A tryptophan juts from a helix of bacterial peptide deformylase, near a glycine-rich strand and a loop that leads into an arginine. Against this surface lies a helical minibinder of 77 residues. Every structure and outcome below comes from computation, and no binding has been measured.

Target sequence: MAILPIKKYPDLVLRERAKEVNKIKKRTISLINNMIETMLAKKGIGLAANQVGVLQRIIIVDVASLNGDREKAHERDLIVLINPEILFQEGETMAEEGCLSFPKIMGKIKRAWKIRVKGLNINGEEVEIEATNWPARVFSHEIDHLNGVLFIDRMDKETKEAIKDQLGMLKKKNQRDEV

Starting binder: SLEEARELLEEIIRRFGGSFTPERRKAVRNAQQAFEQEDRELIGIDMIALINSPPEGLPEEAITLATRIIVLMGFQF

Predicted complex (target, then binder):
């Protein structure tokens, strides 16, 4: 297993649409295991394959962080979704988000309060997840990555203006450095 | 930073704590203990518990401050 480099804004791969996974192969499982190791090493709560430079429709989410469950703190309990599709969205919430592809940047993002998502698990079995509030936000964020949509795209004008200088600094840093 | 996050929790308590349910007060006490232990993961988990606890209708400003703590503690998407 390997830790993969996280692609940072403004890397163009983050703007690409990921392709559907037609068949779960050994290399698919290897990628998923590497994504898991990468997310855990970076202490992330979600990761999309686009963020490690692989344009396949795969996301992972840390369940312990989704539910606010103290008893599961420090446990490894992950959801893997292949070809996730939002079936239903309802309501709105506004809350702060951060992103592994945007170090030190955070801002308020509007998301659906409730979503229902289907996809395949690692065994190729169809699963359906209904999530509300914080978990719904995490799934929405990761699924956006698969479509090349970044959380800065969903910020209102005031929020985006507030982080404008940080975005500019991040862009300059990453265009000069290969980090 | 831990210090920045602690200040945000104190603001939540000051501005909104008087209206918290027993469940939300428990989440706050847990978070205070987690701050004493400097346990960033538990702090974030306790803030998630705060925003997810029933009843719904936690003020938007309280949610904003709580989710800022969550992100500061390293809960990155």
């Amino acid at each position: 297993m390997a830790i993969l480099p996280i692609k940072k804004y403004p890397d163009l791969v983050l703007r690409e649409r990921a392709k559907e996974v037609n068949k779960i192969k050994k290399r698919t499982i290897s990628l998923i295991n590497n994504m898991i190791e990468t997310m855990l090493a970076k202490k992330g709560i979600g990761l999309a394959a686009n963020q490690v430079g692989v344009l396949q429709r795969i996301i992972i989410v840390d369940v312990a962080s989704l539910n606010g469950d103290r008893e599961k703190a420090h446990e490894r309990d992950l959801i893997v979704l292949i070809n996730p599709e939002i079936l239903f969205q309802e309501g709105e919430t506004m809350a702060e988000e951060g992103c592994l592809s945007f170090p030190k940047i955070m801002g308020k993002i509007k998301r659906a309060w409730k979503i229902r998502v289907k996809g395949l698990n690692i065994n190729g079995e169809e699963v359906e997840i209904e999530a509300t509030n914080w978990p719904a936000r995490v799934f929405s964020h990761e699924i956006d990555h698969l479509n090349g949509v970044l959380f800065i795209d969903r910020m209102d004008k005031e929020t985006k203006e507030a982080i404008k200088d940080q975005l500019g600094m991040l862009k300059k840093k990453n265009q000069r450095d290969e980090v | 930073s831990l210090e920045e996050a602690r200040e945000l929790l104190e603001e939540i308590i000051r501005r909104f704590g008087g209206s918290f349910t027993p469940e939300r007060r428990k989440a706050v006490r847990n978070a205070q203990q987690a701050f004493e232990q400097e346990d960033r993961e538990l702090i974030g988990i306790d803030m998630i518990a705060l925003i997810n606890s029933p009843p719904e209708g936690l003020p938007e400003e309280a949610i904003t401050l709580a989710t800022r703590i969550i992100v500061l503690m390293g809960f990155q998407f």

Each step swaps binder residues in the parent sequence, the best design up to that point. The partners they touch belong to the target.

## Step 1: Position 51

I51A shortens a helix 3 isoleucine that rests on the target's Trp134 and makes a backbone hydrogen bond to Asn133. The variant is predicted to perform like the parent sequence, which stays. Alanine keeps the bond and loses the packing, suggesting that this packing contributes little.

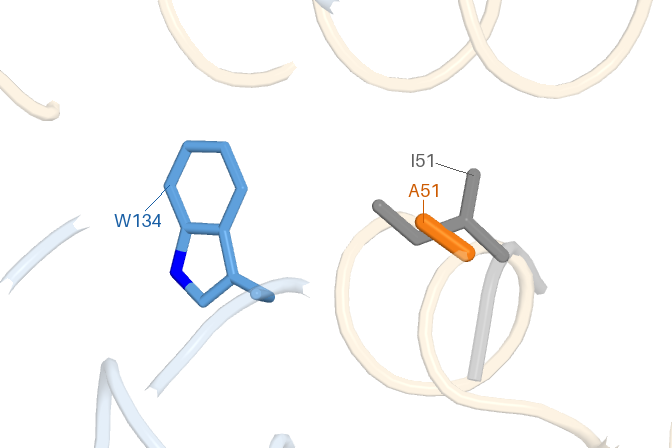
I51A beside target Trp134, with the old side chain gray, the new one orange and the target blue. Only one of the repeated predictions is pictured each time, with dashes for its possible hydrogen bonds; a bond that most other predictions lack is treated as absent in the text.

## Step 2: Helix 4 and two loops

D39L, T67S, V71F and Q76R come together. Binder Asp39 grazes His74, Thr67 and Val71 lie against Glu96, and Gln76 hydrogen bonds to the backbones of target Ile45 and Cys99. Predicted association deteriorates sharply, and the swaps are dropped. Phe71 touches more of the target, but Ser67 leaves Trp134 and Arg76 loses the Cys99 bond. Crowding by the new ring is one possible cause.

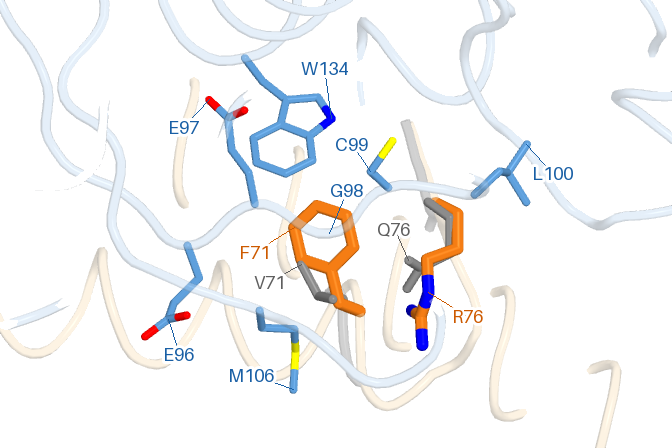
Q76R and V71F near target Glu96, Gly98, Cys99 and Met106.

## Step 3: The face of helix 3

In I45F, I48F and N52L, binder Ile45 starts against Gly68 through Arg70, Ile48 against Ser65, Gly68 and Trp134, and Asn52 bonded to Asn133. The set weakens predicted affinity and is rejected. Phe45 keeps the same partners, Phe48 trades Ser65 and Gly68 for Leu66, and Leu52 cannot make the side-chain hydrogen bond. Added bulk or lost polarity could be responsible.

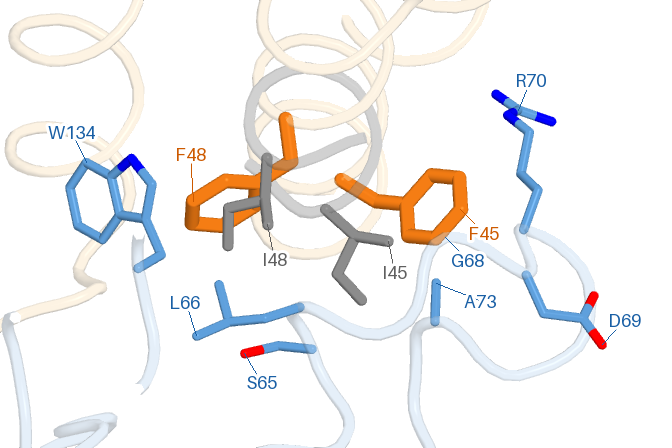
I45F and I48F near target Ser65, Gly68, Arg70 and Trp134.

## Step 4: Position 52

N52F alone removes the amide that bonds to target Asn133. This binder underperforms the parent sequence in the model and is set aside. The ring packs on Asn67 and Asn133, while binder Ile51 loses its contacts. These polar target residues probably suit a hydrogen-bonding partner better.

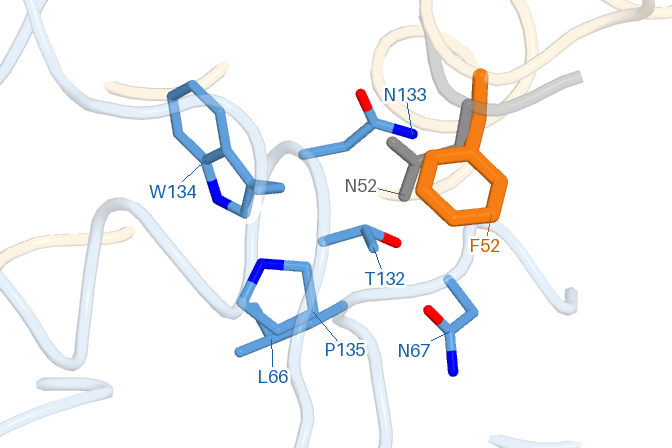
N52F near target Asn67, Asn133 and Trp134.

## Step 5: Position 68

R68D reverses the charge of a helix 4 arginine that pairs with target Glu96 and packs on Met106. Modelled association worsens, so arginine stays. Aspartate puts a negative charge beside Glu96, and binder Thr67 loses its hydrogen bond there. Replacing a salt bridge with repulsion is the likely cost.

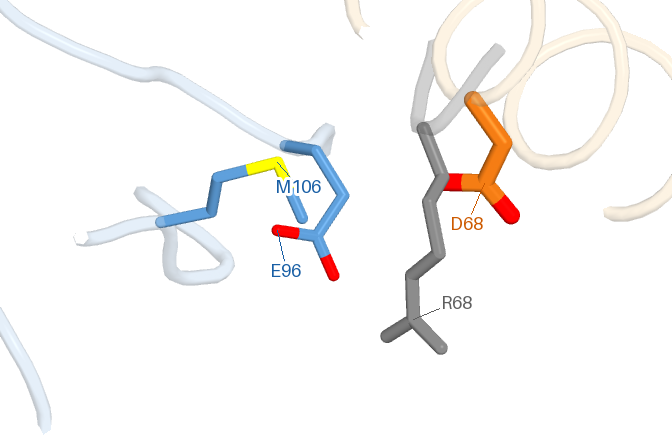
R68D beside target Glu96 and Met106.

## Step 6: Two larger rings and a valine

I45V, I70Y and F77W alter binder Ile45 by Arg70, Ile70 on Trp134, and the terminal Phe77, which sits among target Ile45, Val138 and His141. Predicted affinity falls, and the parent sequence stands. Val45 adds Ser65, Tyr70 bonds to Ser65 and Trp77 bonds to His141. However, the paired backbone bonds from position 77 to Gly98 and Leu100 are disrupted, perhaps because tryptophan is too large.

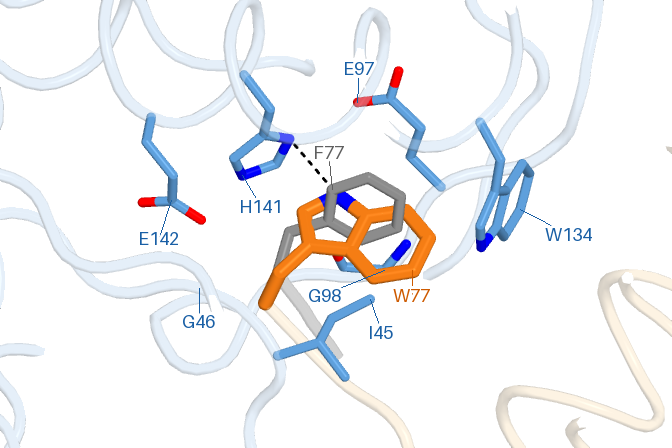
F77W among target Ile45, Gly98, Trp134 and His141.

## Step 7: Three smaller side chains

I45V, I51G and I63T trim binder isoleucines that touch, respectively, Gly68 through Arg70, Trp134, and the edge of Met94. The variant is predicted to outperform the parent sequence and replaces it. Val45 exchanges Arg70 for Ser65, Gly51 has no lasting contact, and Thr63 remains marginal. Binder Ile48 now reaches Leu66 and Asn67, so helix 3 may settle better against that loop, though no single swap can be credited.

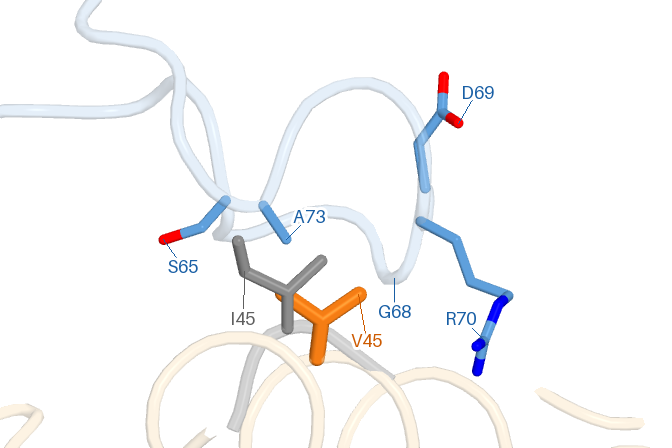
I45V beside target Ser65, Gly68, Asp69, Arg70 and Ala73.

## Step 8: Two acids and the tail

E41I, D46N, F75M and F77A replace binder Glu41 on His74, Asp46 paired with Arg70, Phe75 on Ser65 and Leu66, and the enclosed Phe77. Computed association declines, and none is kept. Ile41 adds Ala73, but Asn46 loses the salt bridge and Met75 loses Leu66. Ala77 retains its backbone bonds yet packs only on His141, so an underfilled pocket plausibly contributes.

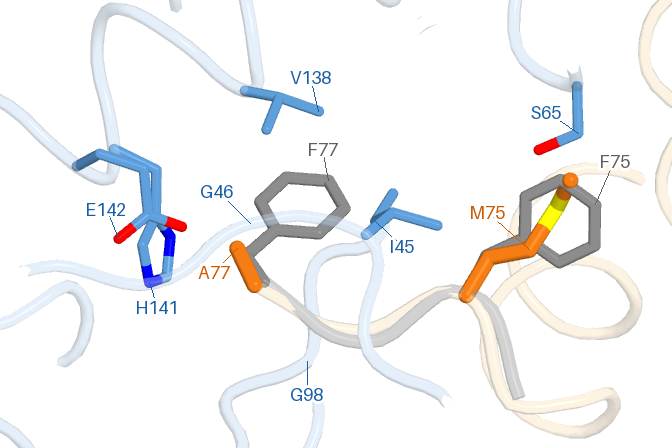
F77A and F75M near target Ile45, Ser65, Val138 and His141.

## Step 9: Four polar replacements

L42Y, I48N, R68H and F77N change binder Leu42 on Arg70, Ile48 between the Leu66 loop and Trp134, Arg68 at Glu96, and Phe77 in its pocket. Predicted affinity drops steeply, and the set is discarded. Tyr42 gains contacts, but Asn48 loses Asn67 and Gly68, His68 forms no salt bridge, and Asn77 gives up most of the pocket packing. These losses probably compound.

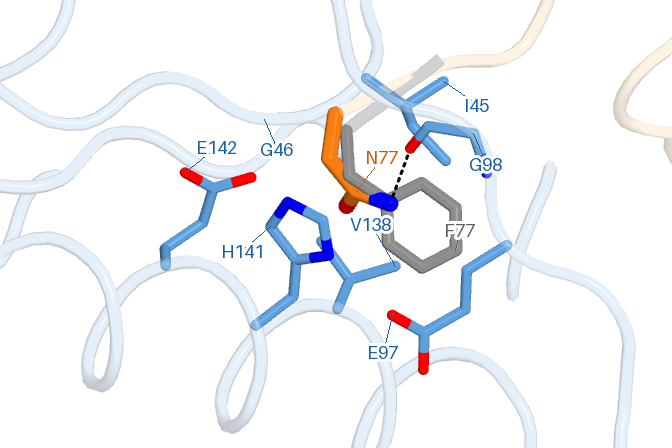
F77N among target Ile45, Gly98, Val138 and His141.

## Step 10: Positions 30, 41, 48 and 75

N30S, E41Q, I48E and F75M affect binder Asn30 on Arg70, Glu41 on His74, and Ile48 and Phe75, which both touch Leu66. The binder is predicted to fall far behind the parent sequence, which stays. The model cannot place it reliably, so its contacts are unknown. A charge at position 48, between target Leu66 and Trp134, is one suspect.

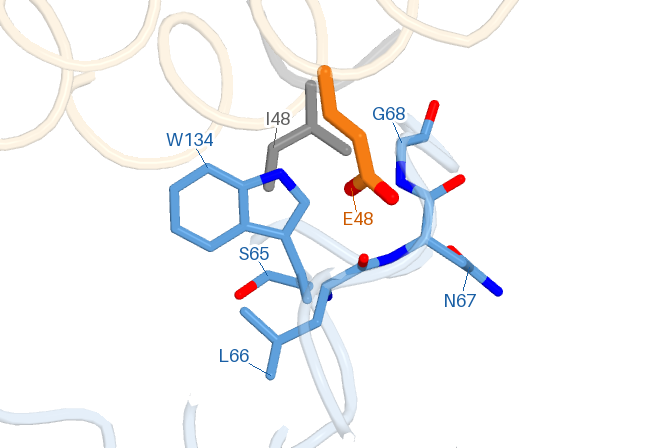
I48E laid onto the parent sequence's pose, near target Leu66, Gly68 and Trp134.

## Step 11: Position 41

E41K reverses the charge of a helix 3 residue resting on target His74. Predicted association holds, and the parent sequence is retained. Lysine packs on the same histidine, which suggests that charge matters little here.

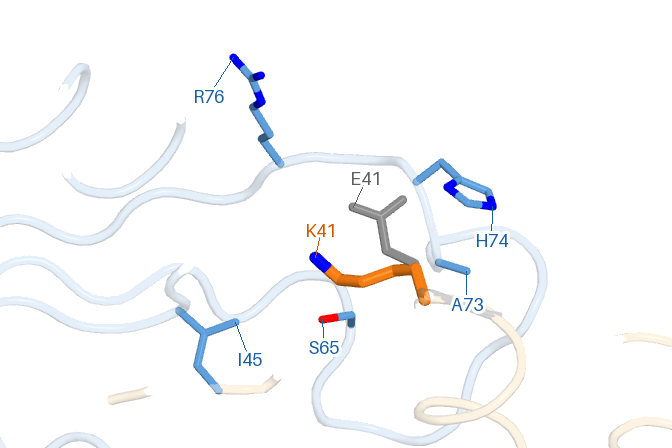
E41K near target Ala73 and His74.

## Step 12: Both contact helices

E41I, L42A, V45L and R68Q replace binder Glu41 on His74, Leu42 on Arg70, Val45 against Gly68 and Asp69, and Arg68 at Glu96. They greatly weaken predicted affinity and are dropped. Ile41 adds Ala73 and Ala42 still meets Arg70, but Leu45 loses Asp69, and binder Ile48 leaves Leu66 and Asn67. Gln68 lacks the salt bridge, so both helices may be less well anchored.

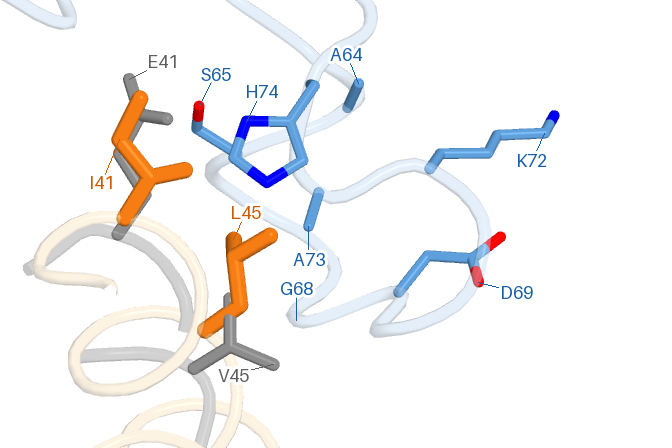
V45L and E41I near target Ser65, Gly68, Ala73 and His74.

## Step 13: Positions 39, 48 and 52

D39T, I48M and N52H alter binder Asp39, now bonded to His74, Ile48 on the Leu66 loop, and Asn52, bonded to Asn133 and the Asn67 backbone. The variant lags far behind in the prediction and is rejected. No trustworthy arrangement of the complex emerges, so contacts cannot explain the result, although step 4 makes the loss of Asn52 a candidate.

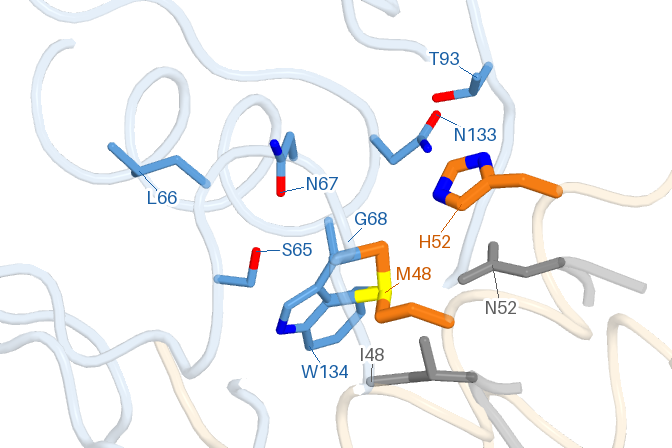
I48M and N52H near target Leu66, Asn67, Asn133 and Trp134.

## Step 14: Position 77

F77M alone replaces the ring lying among target Ile45, Glu97, Trp134, Arg137, Val138 and His141. Modelled association improves, giving a new parent sequence. Methionine keeps nearly all that packing and the backbone bonds to Gly98 and Leu100, and its backbone also bonds to target Gln51. Asn77 made that extra bond too, so the advantage probably depends on a flexible, nonpolar chain that still fills the pocket.

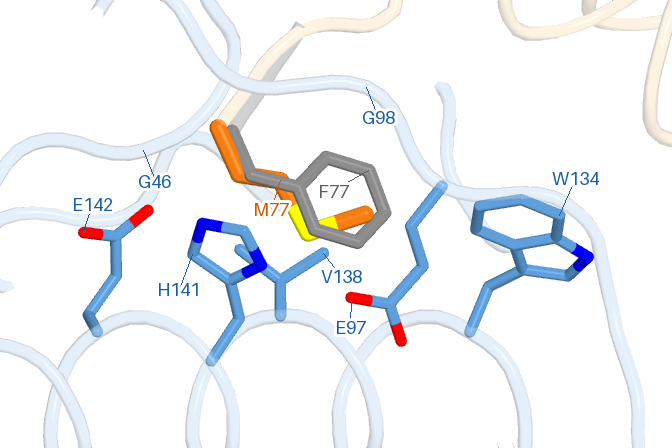
F77M among target Glu97, Gly98, Val138 and His141.

## Step 15: Along helix 4

P55R, T63I, T64I and T67S come together. Binder Pro55 has no stable contact, Thr63 brushes Met94, Thr64 touches Lys108, and Thr67 meets Ala95, Glu96 and Trp134. Predicted affinity rises, and all four are carried forward. Ile64 adds packing on Met94, while the other positions keep their previous contacts, or lack of them. That nonpolar contact may explain the gain, but it is not tested alone.

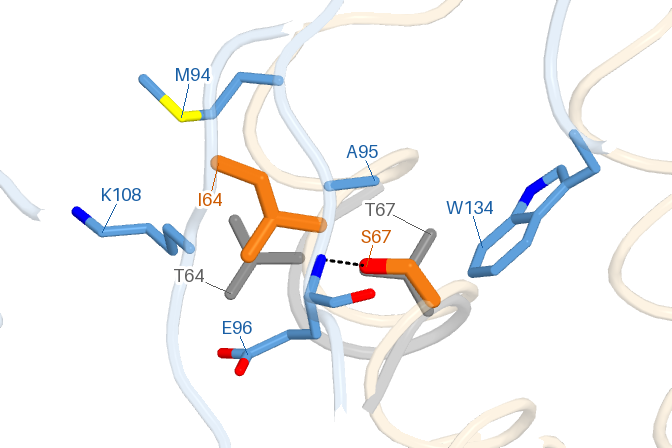
T67S and T64I near target Met94, Glu96, Lys108 and Trp134.

## Step 16: Positions 42, 45 and 77

L42D, V45T and M77V change binder Leu42 on Arg70, Val45 between Ser65 and Ala73, and Met77 in the pocket. The variant is predicted to underperform the parent sequence and is not kept. Asp42 gains a salt bridge to Arg70, but Thr45 loses Ser65 and Ala73. Val77 loses Glu97, Trp134, Arg137 and the Leu100 bond. The lost packing may outweigh the new charge pair.

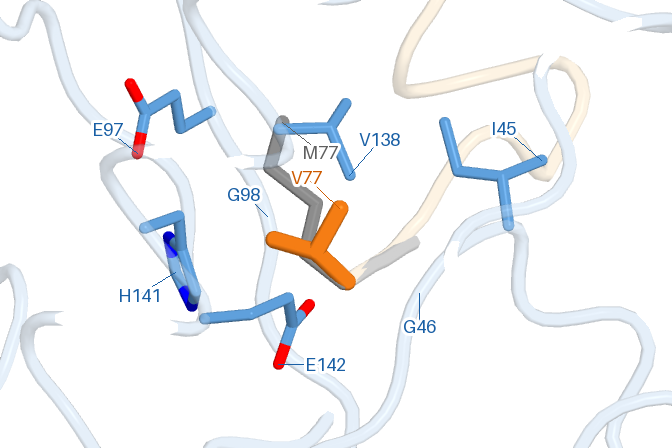
M77V among target Ile45, Gly98, Val138 and His141.

## The resulting design

The best design comes from step 15 and is predicted to bind far better than the start, with a confidently modelled interface. It carries I45V, I51G, P55R, T64I, T67S and F77M, with position 63 back at isoleucine.

Final binder: SLEEARELLEEIIRRFGGSFTPERRKAVRNAQQAFEQEDRELIGVDMIALGNSPREGLPEEAIILASRIIVLMGFQM

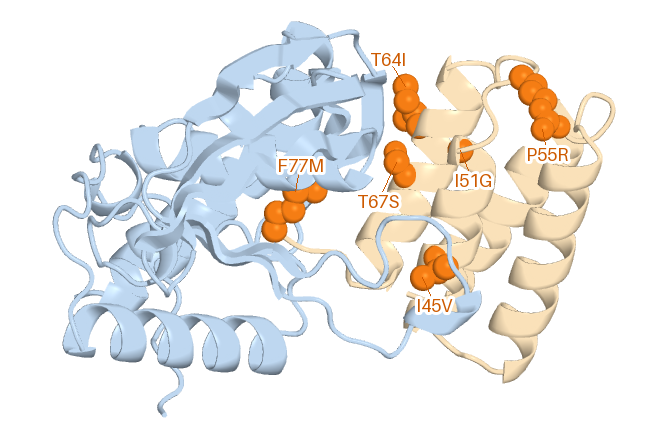
The whole complex, with the target pale blue, the binder pale orange and side chains that differ from the start as orange spheres.

## What the target asks for

The predictions favor a binder tail whose backbone bonds to target Ile45, Gly98 and Leu100, with methionine at position 77 filling the pocket by Val138 and His141. Smaller, polar or bulkier replacements there appear only in poorer designs, though always alongside other swaps.

Single swaps support keeping binder Arg68 opposite target Glu96 and Asn52 opposite Asn133, and argue against an acid at 68 or phenylalanine at 52. Evidence from grouped swaps favors compact nonpolar side chains at binder 45 and 48 against the target's Ser65 to Gly68 stretch, isoleucine at 64 on Met94, and Asp46 paired with Arg70. Binder position 41 tolerates either charge, and 51 needs little side chain. Extra contacts are not worth pursuing when they displace these salt bridges, hydrogen bonds or well-fitted nonpolar groups.